Mutating a nanobody against a PqqD family protein

The target was a PqqD family protein from Pseudomonadota, possibly a single domain of it: MDGFMNAVTRFHRPRWVIARVIDDKTVLYQADSGEVFYLEGTAVAMWRWIAERDDFTMDDLAQAMSAAFAGDPDQMRAEIKTFIDDLVEQSLLHIGEAAACR

The starting nanobody, numbered sequentially like the target, was: EVQLQASGGGLVQPGGSLRLSCAASGIDLGSYTFSWYRQAPGKQREVVATIGSDGSTNYQDSVEGRFTISRDMAKNTVYLQMNSLKPEDTAVYFCNAESPFFKGKQYWGQGTQVTVSS

Predicted complex (target, then binder):
């Protein structure tokens, strides 16, 4: 049950998160906390995909990554969930549609 | 909020044993790399043992065969079993969780003192 709900949960970038690409590295700035985050590994590709959209589901991201990446699908989905959970914990992503007022 | 609570330190004689615990909250053991570090007075903090999200382990040469890192997924707790302790193992021990996604993003527990002395 929770897996289906997570699959339809929508996520969006809050207005206060600023992203920059510097020397092929992705840097996120969370303006409320003042923290700077340097993405690495698979997170770089995942965030680039996220940055092109107003909102998305975990399934949307999983489909995009399966096209770019030929690994174990279950491990890929676990990695995606972990990344999304970490982004939400750091307030770099919020649950809900992008149209939600800031 | 991510919190790591390290415990289990103490005073022990050379050759003795201790088991350190690192209780984690706010993150899942299956997602992060966990390490035990130690810092002796006047020395730089150094990694002692690491357990990856897949359960793989690595050890500093000076402790391999004497120390064992392990985890209990149900208790969300990482352990360091320390056997055959030597005076040079005396240090404050810290647990650490490292993000696979953010370069240099780490979470640290408070230290627990281990003293190996007669």
């Amino acid at each position: 049950m929770d897996g289906f709900m997570n699959a339809v949960t929508r996520f969006h970038r809050p207005r206060w998160v600023i992203a920059r690409v510097i020397d092929d590295k992705t840097v996120l700035y969370q303006a409320d906390s003042g923290e700077v985050f340097y993405l690495e590994g698979t997170a770089v590709a995942m965030w680039r995909w996220i940055a092109e959209r107003d909102d998305f589901t975990m399934d949307d991201l999983a489909q995009a990554m399966s096209a770019a990446f030929a690994g174990d699908p279950d491990q890929m989905r676990a990695e995606i969930k972990t990344f999304i959970d970490d982004l939400v914990e750091q307030s770099l992503l919020h649950i809900g549609e992008a149209a939600a007022c800031r | 909020e991510v919190q790591l609570q390290a415990s289990g330190g103490g005073l022990v004689q050379p050759g003795g044993s201790l088991r350190l615990s690192c209780a984690a909250s706010g993150i899942d053991l299956g997602s992060y790399t966990f390490s035990w570090y130690r810092q002796a007075p006047g020395k730089q903090r150094e990694v002692v043992a690491t357990i990856g999200s897949d359960g793989s382990t690595n050890y500093q040469d000076s402790v391999e065969g004497r120390f064992t890192i392990s985890r209990d997924m149900a208790k969300n707790t990482v352990y360091l079993q320390m056997n055959s302790l030597k005076p040079e193992d005396t240090a404050v021990y810290f647990c650490n969780a490292e993000s696979p996604f953010f370069k240099g993003k780490q979470y640290w527990g408070q230290g627990t003192q281990v003293t190996v002395s007669s």

All structures and binding changes here were computed, with each variant judged by its predicted interface and none measured.

The first variant, K to L at position 105 with Y to D at position 107, was predicted to be damaging. These CDR3 mutations removed a positive charge and replaced an aromatic ring with an acid. Neither the parent sequence nor the variant could be placed reliably on the target, so no contact explained the decline.

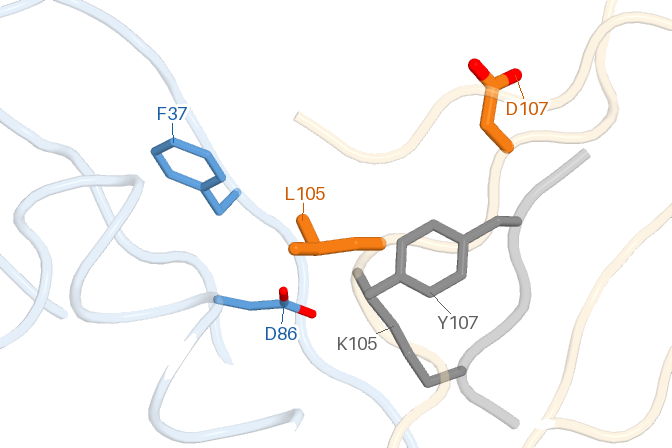
K to L at position 105 and Y to D at position 107 near target F37 and D86, with the old binder laid onto the new pose, old side chains in gray, new ones in orange and target residues in blue. Here and below, any dashes link polar atoms that lie close in one sampled model; some don't hold up in repeat predictions, and the text doesn't count them.

F to Y at position 101 and K to R at position 105, both in CDR3, were together predicted to be damaging. The changes were conservative, adding a hydroxyl to a ring and exchanging one basic group for another. The binding mode remained uncertain and offered no explanation.

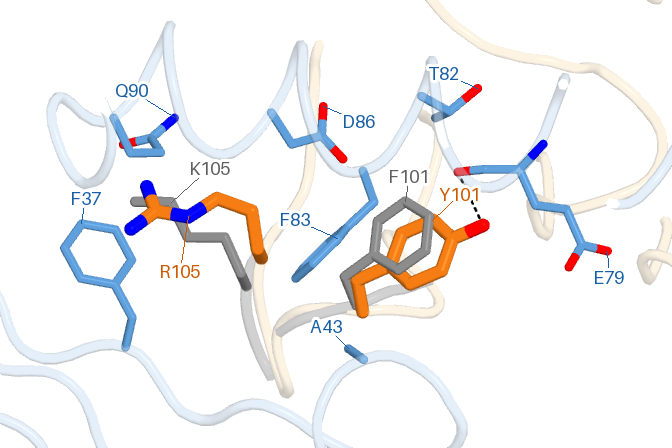
F to Y at position 101 and K to R at position 105, with target F37, A43, F83 and Q90.

Pairing S to Q at position 31 with K to M at position 103 was predicted to be damaging. CDR1 received a longer polar side chain and CDR3 lost a positive charge, but again there was no dependable pose to interpret. The starting nanobody remained the parent sequence.

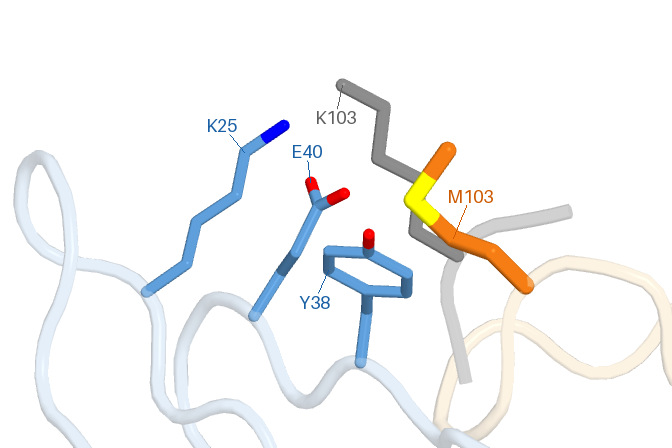
K to M at position 103, with target K25, Y38 and E40.

D to R at position 28 with K to E at position 103 was predicted to be advantageous, and became the parent sequence. A defined pose now emerged. In CDR3, binder E103 formed a salt bridge with target K25, packed against Y38 and E40, and hydrogen bonded to Y38 backbone to backbone. An acid plausibly suited K25 better than the original lysine had, despite lying near the target's acidic E40. In CDR1, binder R28 rested against target A78. Because both charges were reversed together, neither mutation could take sole credit.

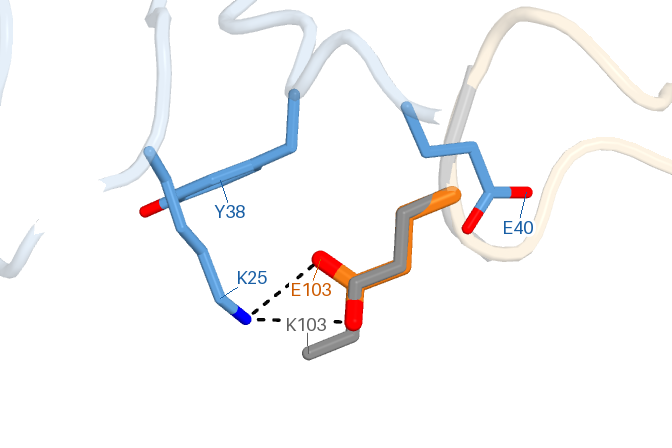
K to E at position 103, with target K25, Y38 and E40.

The next variant combined L to F at position 29, G to E at position 30 and P to I at position 100, and was predicted to be advantageous. Binder F29, like the leucine before it, made no lasting target contact. Binder G30 had grazed target Q75, whereas E30 packed on T82, and position 100 still only brushed the target loop at E40.

The pose also shifted. Binder R28 now packed on target D85 and formed salt bridges with D86 and E89, while binder F102 lost its packing on target F83 and D86. Bringing an arginine to this acidic stretch of helix may have been the benefit, though the mutation responsible could not be singled out. All three were carried forward.

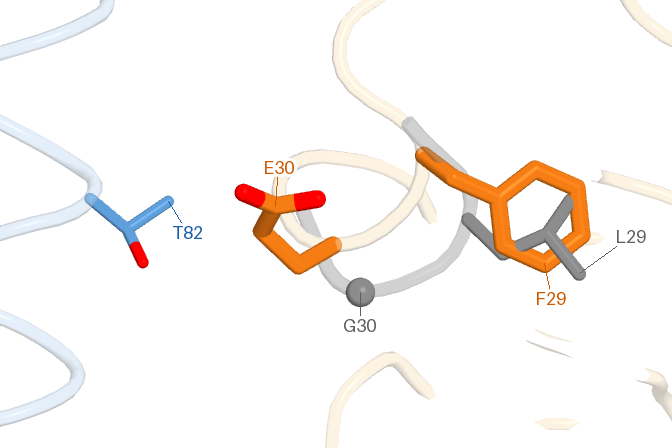
G to E at position 30 and L to F at position 29 near target T82, with the old binder laid onto the new pose.

D to E at position 54, together with I to P at position 100, was predicted to be damaging. In CDR2, binder position 54 lost a faint contact with target Q75, and the restored proline grazed target E40 much as isoleucine had. The larger changes lay elsewhere. Binder R28 lost its salt bridges to target D86 and E89 and came near the positive K81, and binder S31 lost its hydrogen bond to D86. New contacts from binder E1 and V2 to target E89 apparently did not compensate.

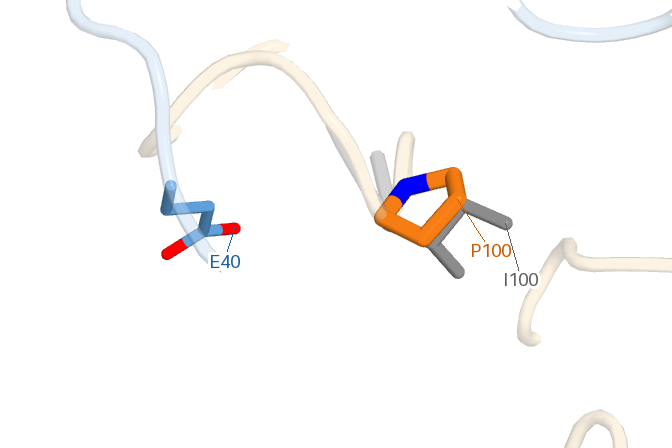
I to P at position 100, with target E40.

Histidines were introduced by R to H at position 28 and F to H at position 101, a combination predicted to be damaging. Binder H28 packed on target T82 and D85 but lacked the arginine's salt bridges, as expected of a shorter, mostly neutral side chain. Binder H101 kept the backbone hydrogen bond to target E40 and the packing on A43, T82 and F83, and traded contact with E79 for packing and a hydrogen bond at D86. The loss of charge, the more polar ring or both may have outweighed that bond and a new salt bridge between binder K105 and target E35.

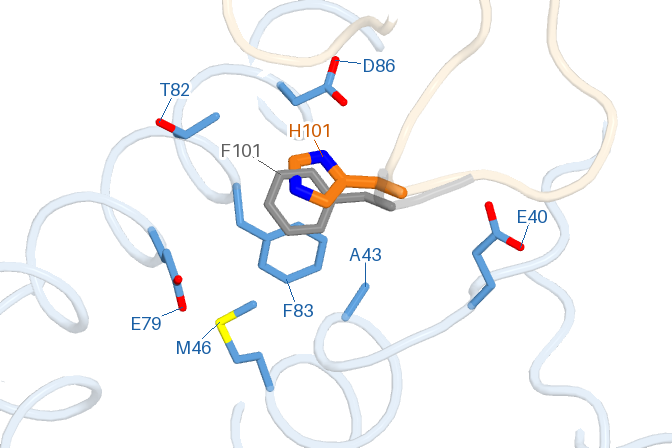
F to H at position 101, with target E40, A43, T82, F83 and D86.

S to H at position 99 with Q to E at position 106 was predicted to be advantageous. Binder S99 had only skimmed target E40, whereas H99 packed against D86 and hydrogen bonded to it, a natural pairing for an imidazole and a carboxylate. Binder R28 also gained packing on target E89, and binder F102 regained it on D86. Position 106 had no stable contact before or after, which made H99 the likelier contributor, although it was not tested alone. This variant became the parent sequence.

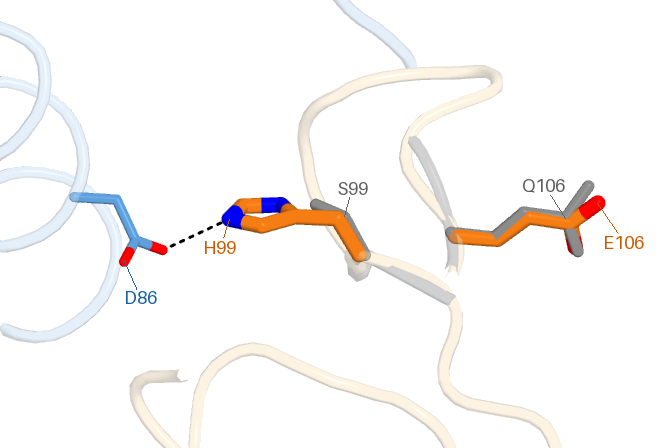
S to H at position 99 and Q to E at position 106, with target D86.

For H to R at position 99 with F to W at position 102, the predicted effect was severely damaging. The model no longer settled on a pose. In the parent sequence, binder H99 had bonded to target D86, and binder F102 had sat among target F37, L39, D86, L87, Q90 and L92, a largely hydrophobic site. Both replacements were bigger, so crowding was a possible cause, even though arginine's charge complemented D86.

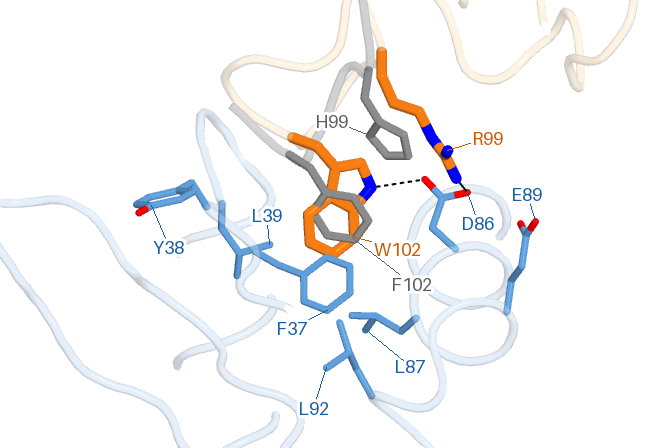
F to W at position 102 and H to R at position 99, with target F37, L39, D86, L87 and L92.

D to S at position 54 and K to R at position 105 were predicted to be tolerated, with essentially no change. Binder D54 had hydrogen bonded to target Q75, which serine scarcely reached. Binder K105 had brushed target Q90, whereas R105 packed on F37. Either both contacts mattered little or their effects cancelled, and the parent sequence was kept.

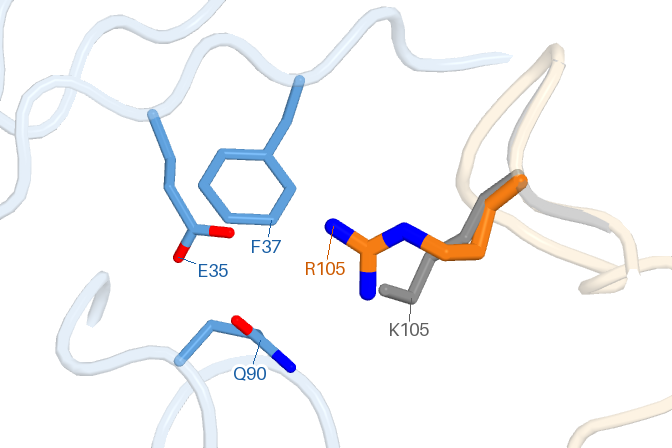
K to R at position 105, with target E35, F37 and Q90.

A variant carrying R to S at position 28, D to Q at position 54 and F to L at position 101 was predicted to be highly damaging. No reliable pose remained. In the parent sequence, binder R28 had formed salt bridges with target D85 and D86, and binder F101 had packed against the helical residues A43, M46, E79, T82 and F83. Serine could not supply the charge, nor leucine the broad flat ring. These losses seemed more important than the change at position 54, where serine had just been accepted.

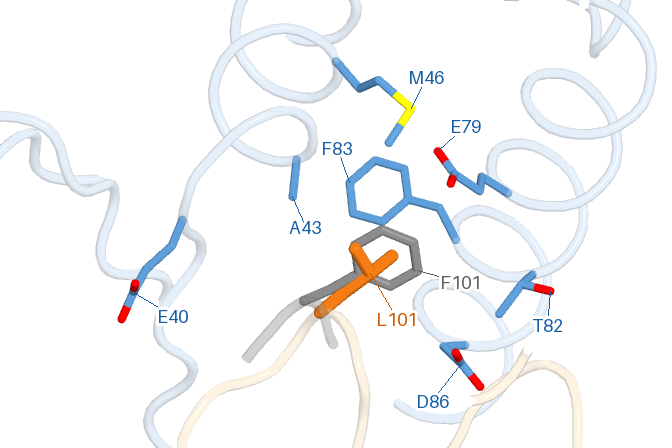
F to L at position 101, with target A43, M46, E79, T82 and F83.

Combining S to P at position 53 with K to R at position 105 was predicted to be tolerated, leaving the design about level. Binder position 53, in CDR2, had no persistent target contact as either residue. Binder R105 packed on target F37 and formed a salt bridge with E35, while binder R28 exchanged its salt bridge to target D85 for a hydrogen bond to that residue's backbone. With no net gain, neither mutation was retained.

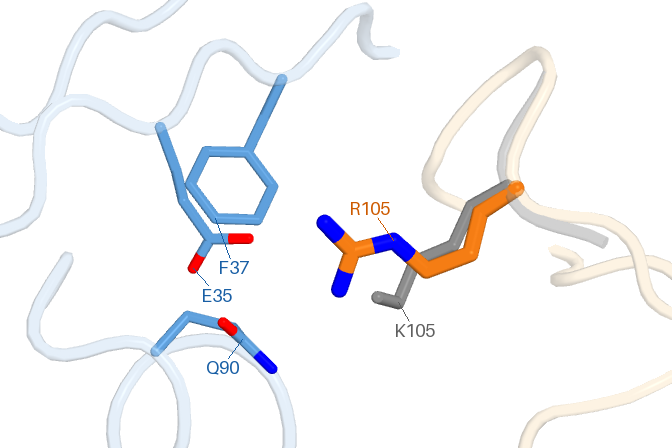
K to R at position 105, with target E35, F37 and Q90.

E to R at position 98 with K to R at position 105 was predicted to be tolerated, again without improving on the parent sequence. Binder E98 had lain near the similarly charged target E40. Arginine removed that pairing but found no steady partner. Binder R105 once more reached target E35 and F37, and binder F102 lost contact with target L92. Removing an apparent repulsion and adding a salt bridge thus did not guarantee a better prediction.

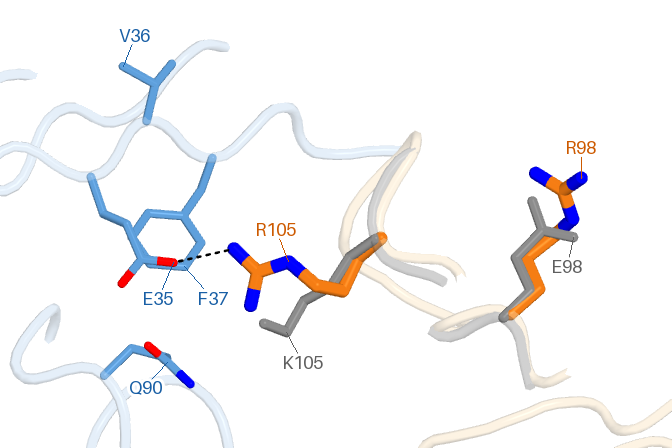
K to R at position 105 and E to R at position 98, with target E35, V36, F37 and Q90.

Together, D to K at position 54, I to L at position 100 and F to L at position 102 were predicted to be strongly damaging. The pose became uncertain. Binder D54 had bonded to target Q75, and I100 had only grazed target E40 and T82, whereas F102 had been extensively packed. A leucine too small to fill the site around target F37, L39 and L87 was a plausible cause, though the other mutations could have contributed.

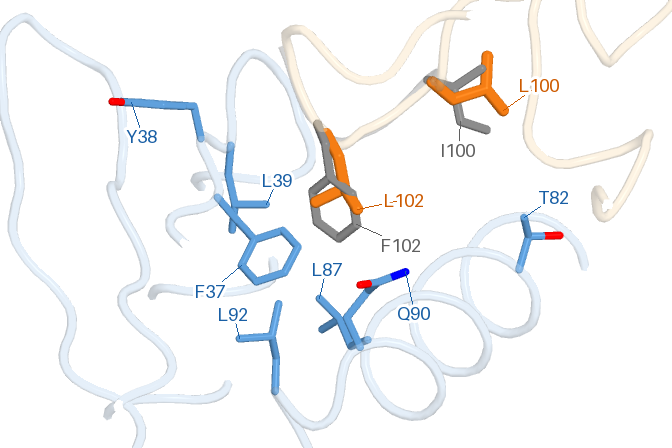
F to L at position 102 and I to L at position 100, with target F37, L39, T82, L87 and L92.

R to G at position 28 with I to L at position 100 was predicted to be very damaging. Glycine, having no side chain, lost the packing on target D85 and E89 and the salt bridges to D85 and D86. Binder L100 still brushed target E40, and binder F102 lost its packing on target D86. Since the contacts at position 100 changed little, the missing arginine was the more likely explanation.

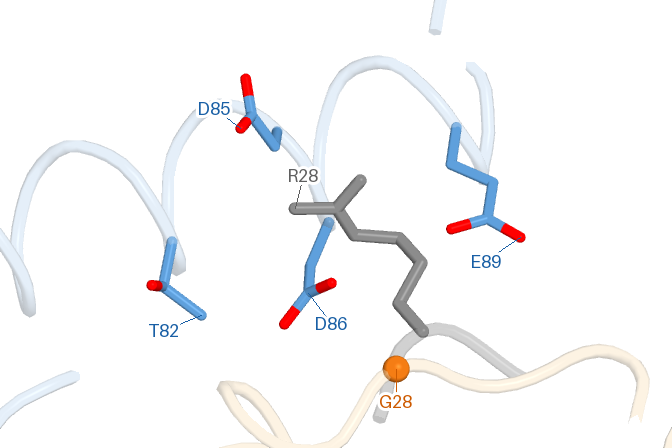
R to G at position 28, with target T82, D85, D86 and E89.

The prediction for F to Y at position 102 with E to W at position 103 was severely damaging. Binder Y102 still packed on target F37 and L39 but no longer on D86, L87, Q90 or L92, suggesting that its hydroxyl fitted the site poorly. Binder W103 kept the backbone hydrogen bond to target Y38 and packed on K25, Y38 and E40, but could not form the salt bridge to K25. Binder R28 and H99 also lost some of their hold on the target's acidic helix.

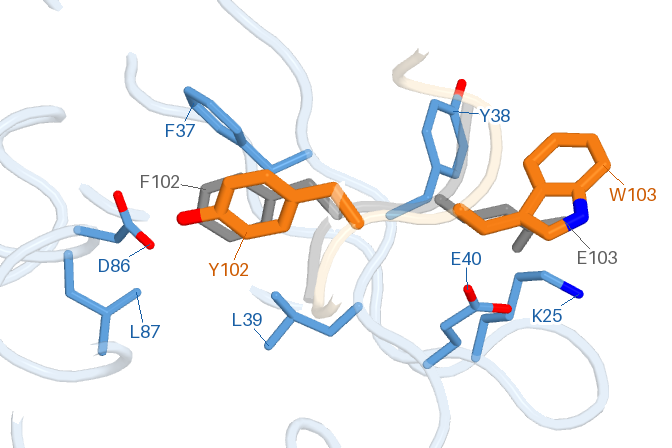
F to Y at position 102 and E to W at position 103, with target K25, F37, Y38, L39 and L87.

S to D at position 31 with F to L at position 102 was predicted to be highly damaging. No convincing pose survived. Binder S31 had hydrogen bonded to target D86, so an aspartate there would probably have faced a like charge. Leucine also removed the well-packed ring at position 102, and either change could have unsettled the interface.

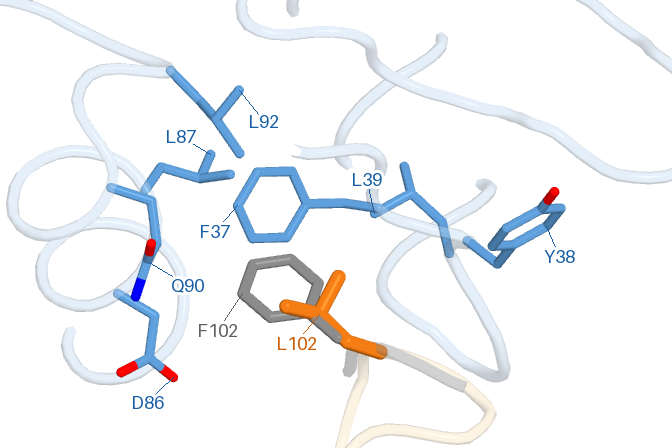
F to L at position 102 near target F37, L39, L87 and L92, with the variant laid onto the earlier design's pose.

The best design was the eighth variant, which carried R28, F29, E30, H99, I100, E103 and E106. Its predicted binding was far better than that of the starting nanobody, although the modelled interface was only moderately confident.

Its sequence was: EVQLQASGGGLVQPGGSLRLSCAASGIRFESYTFSWYRQAPGKQREVVATIGSDGSTNYQDSVEGRFTISRDMAKNTVYLQMNSLKPEDTAVYFCNAEHIFFEGKEYWGQGTQVTVSS

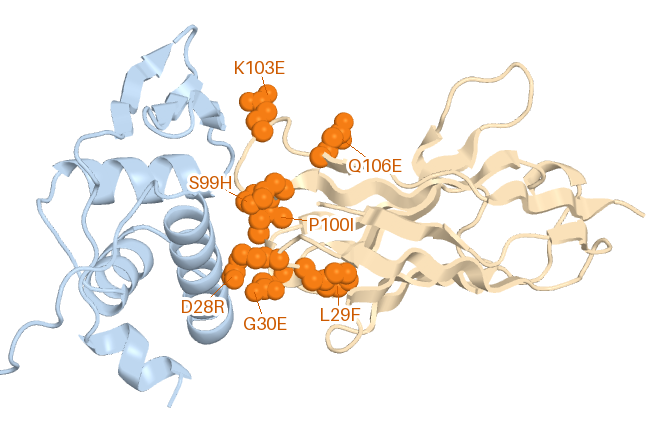
The final complex, with the target in pale blue, the binder in pale orange and side chains that differ from the start as orange spheres.

Overall, the predictions favored a hydrophobic CDR3 center flanked by complementary charges. Binder F101 lay against target A43, M46 and F83, and binder F102 against F37, L39, L87 and L92. Every variant that replaced either phenylalanine fared worse, though always alongside other mutations. On one side, the target's acidic D85, D86 and E89 favored a long positive side chain at binder position 28, with S31 and H99 hydrogen bonding to D86. On the other, target K25 favored an acid at binder position 103, while the backbones of binder 101 and 103 paired with target E40 and Y38.

Binder positions 53, 54, 98 and 105 accepted some substitutions without predicted gain. The changes to avoid, by these predictions, were shrinking, enlarging or adding polarity to either phenylalanine, removing the charge of binder R28 or E103, and placing an acid or a bulkier residue opposite target D86.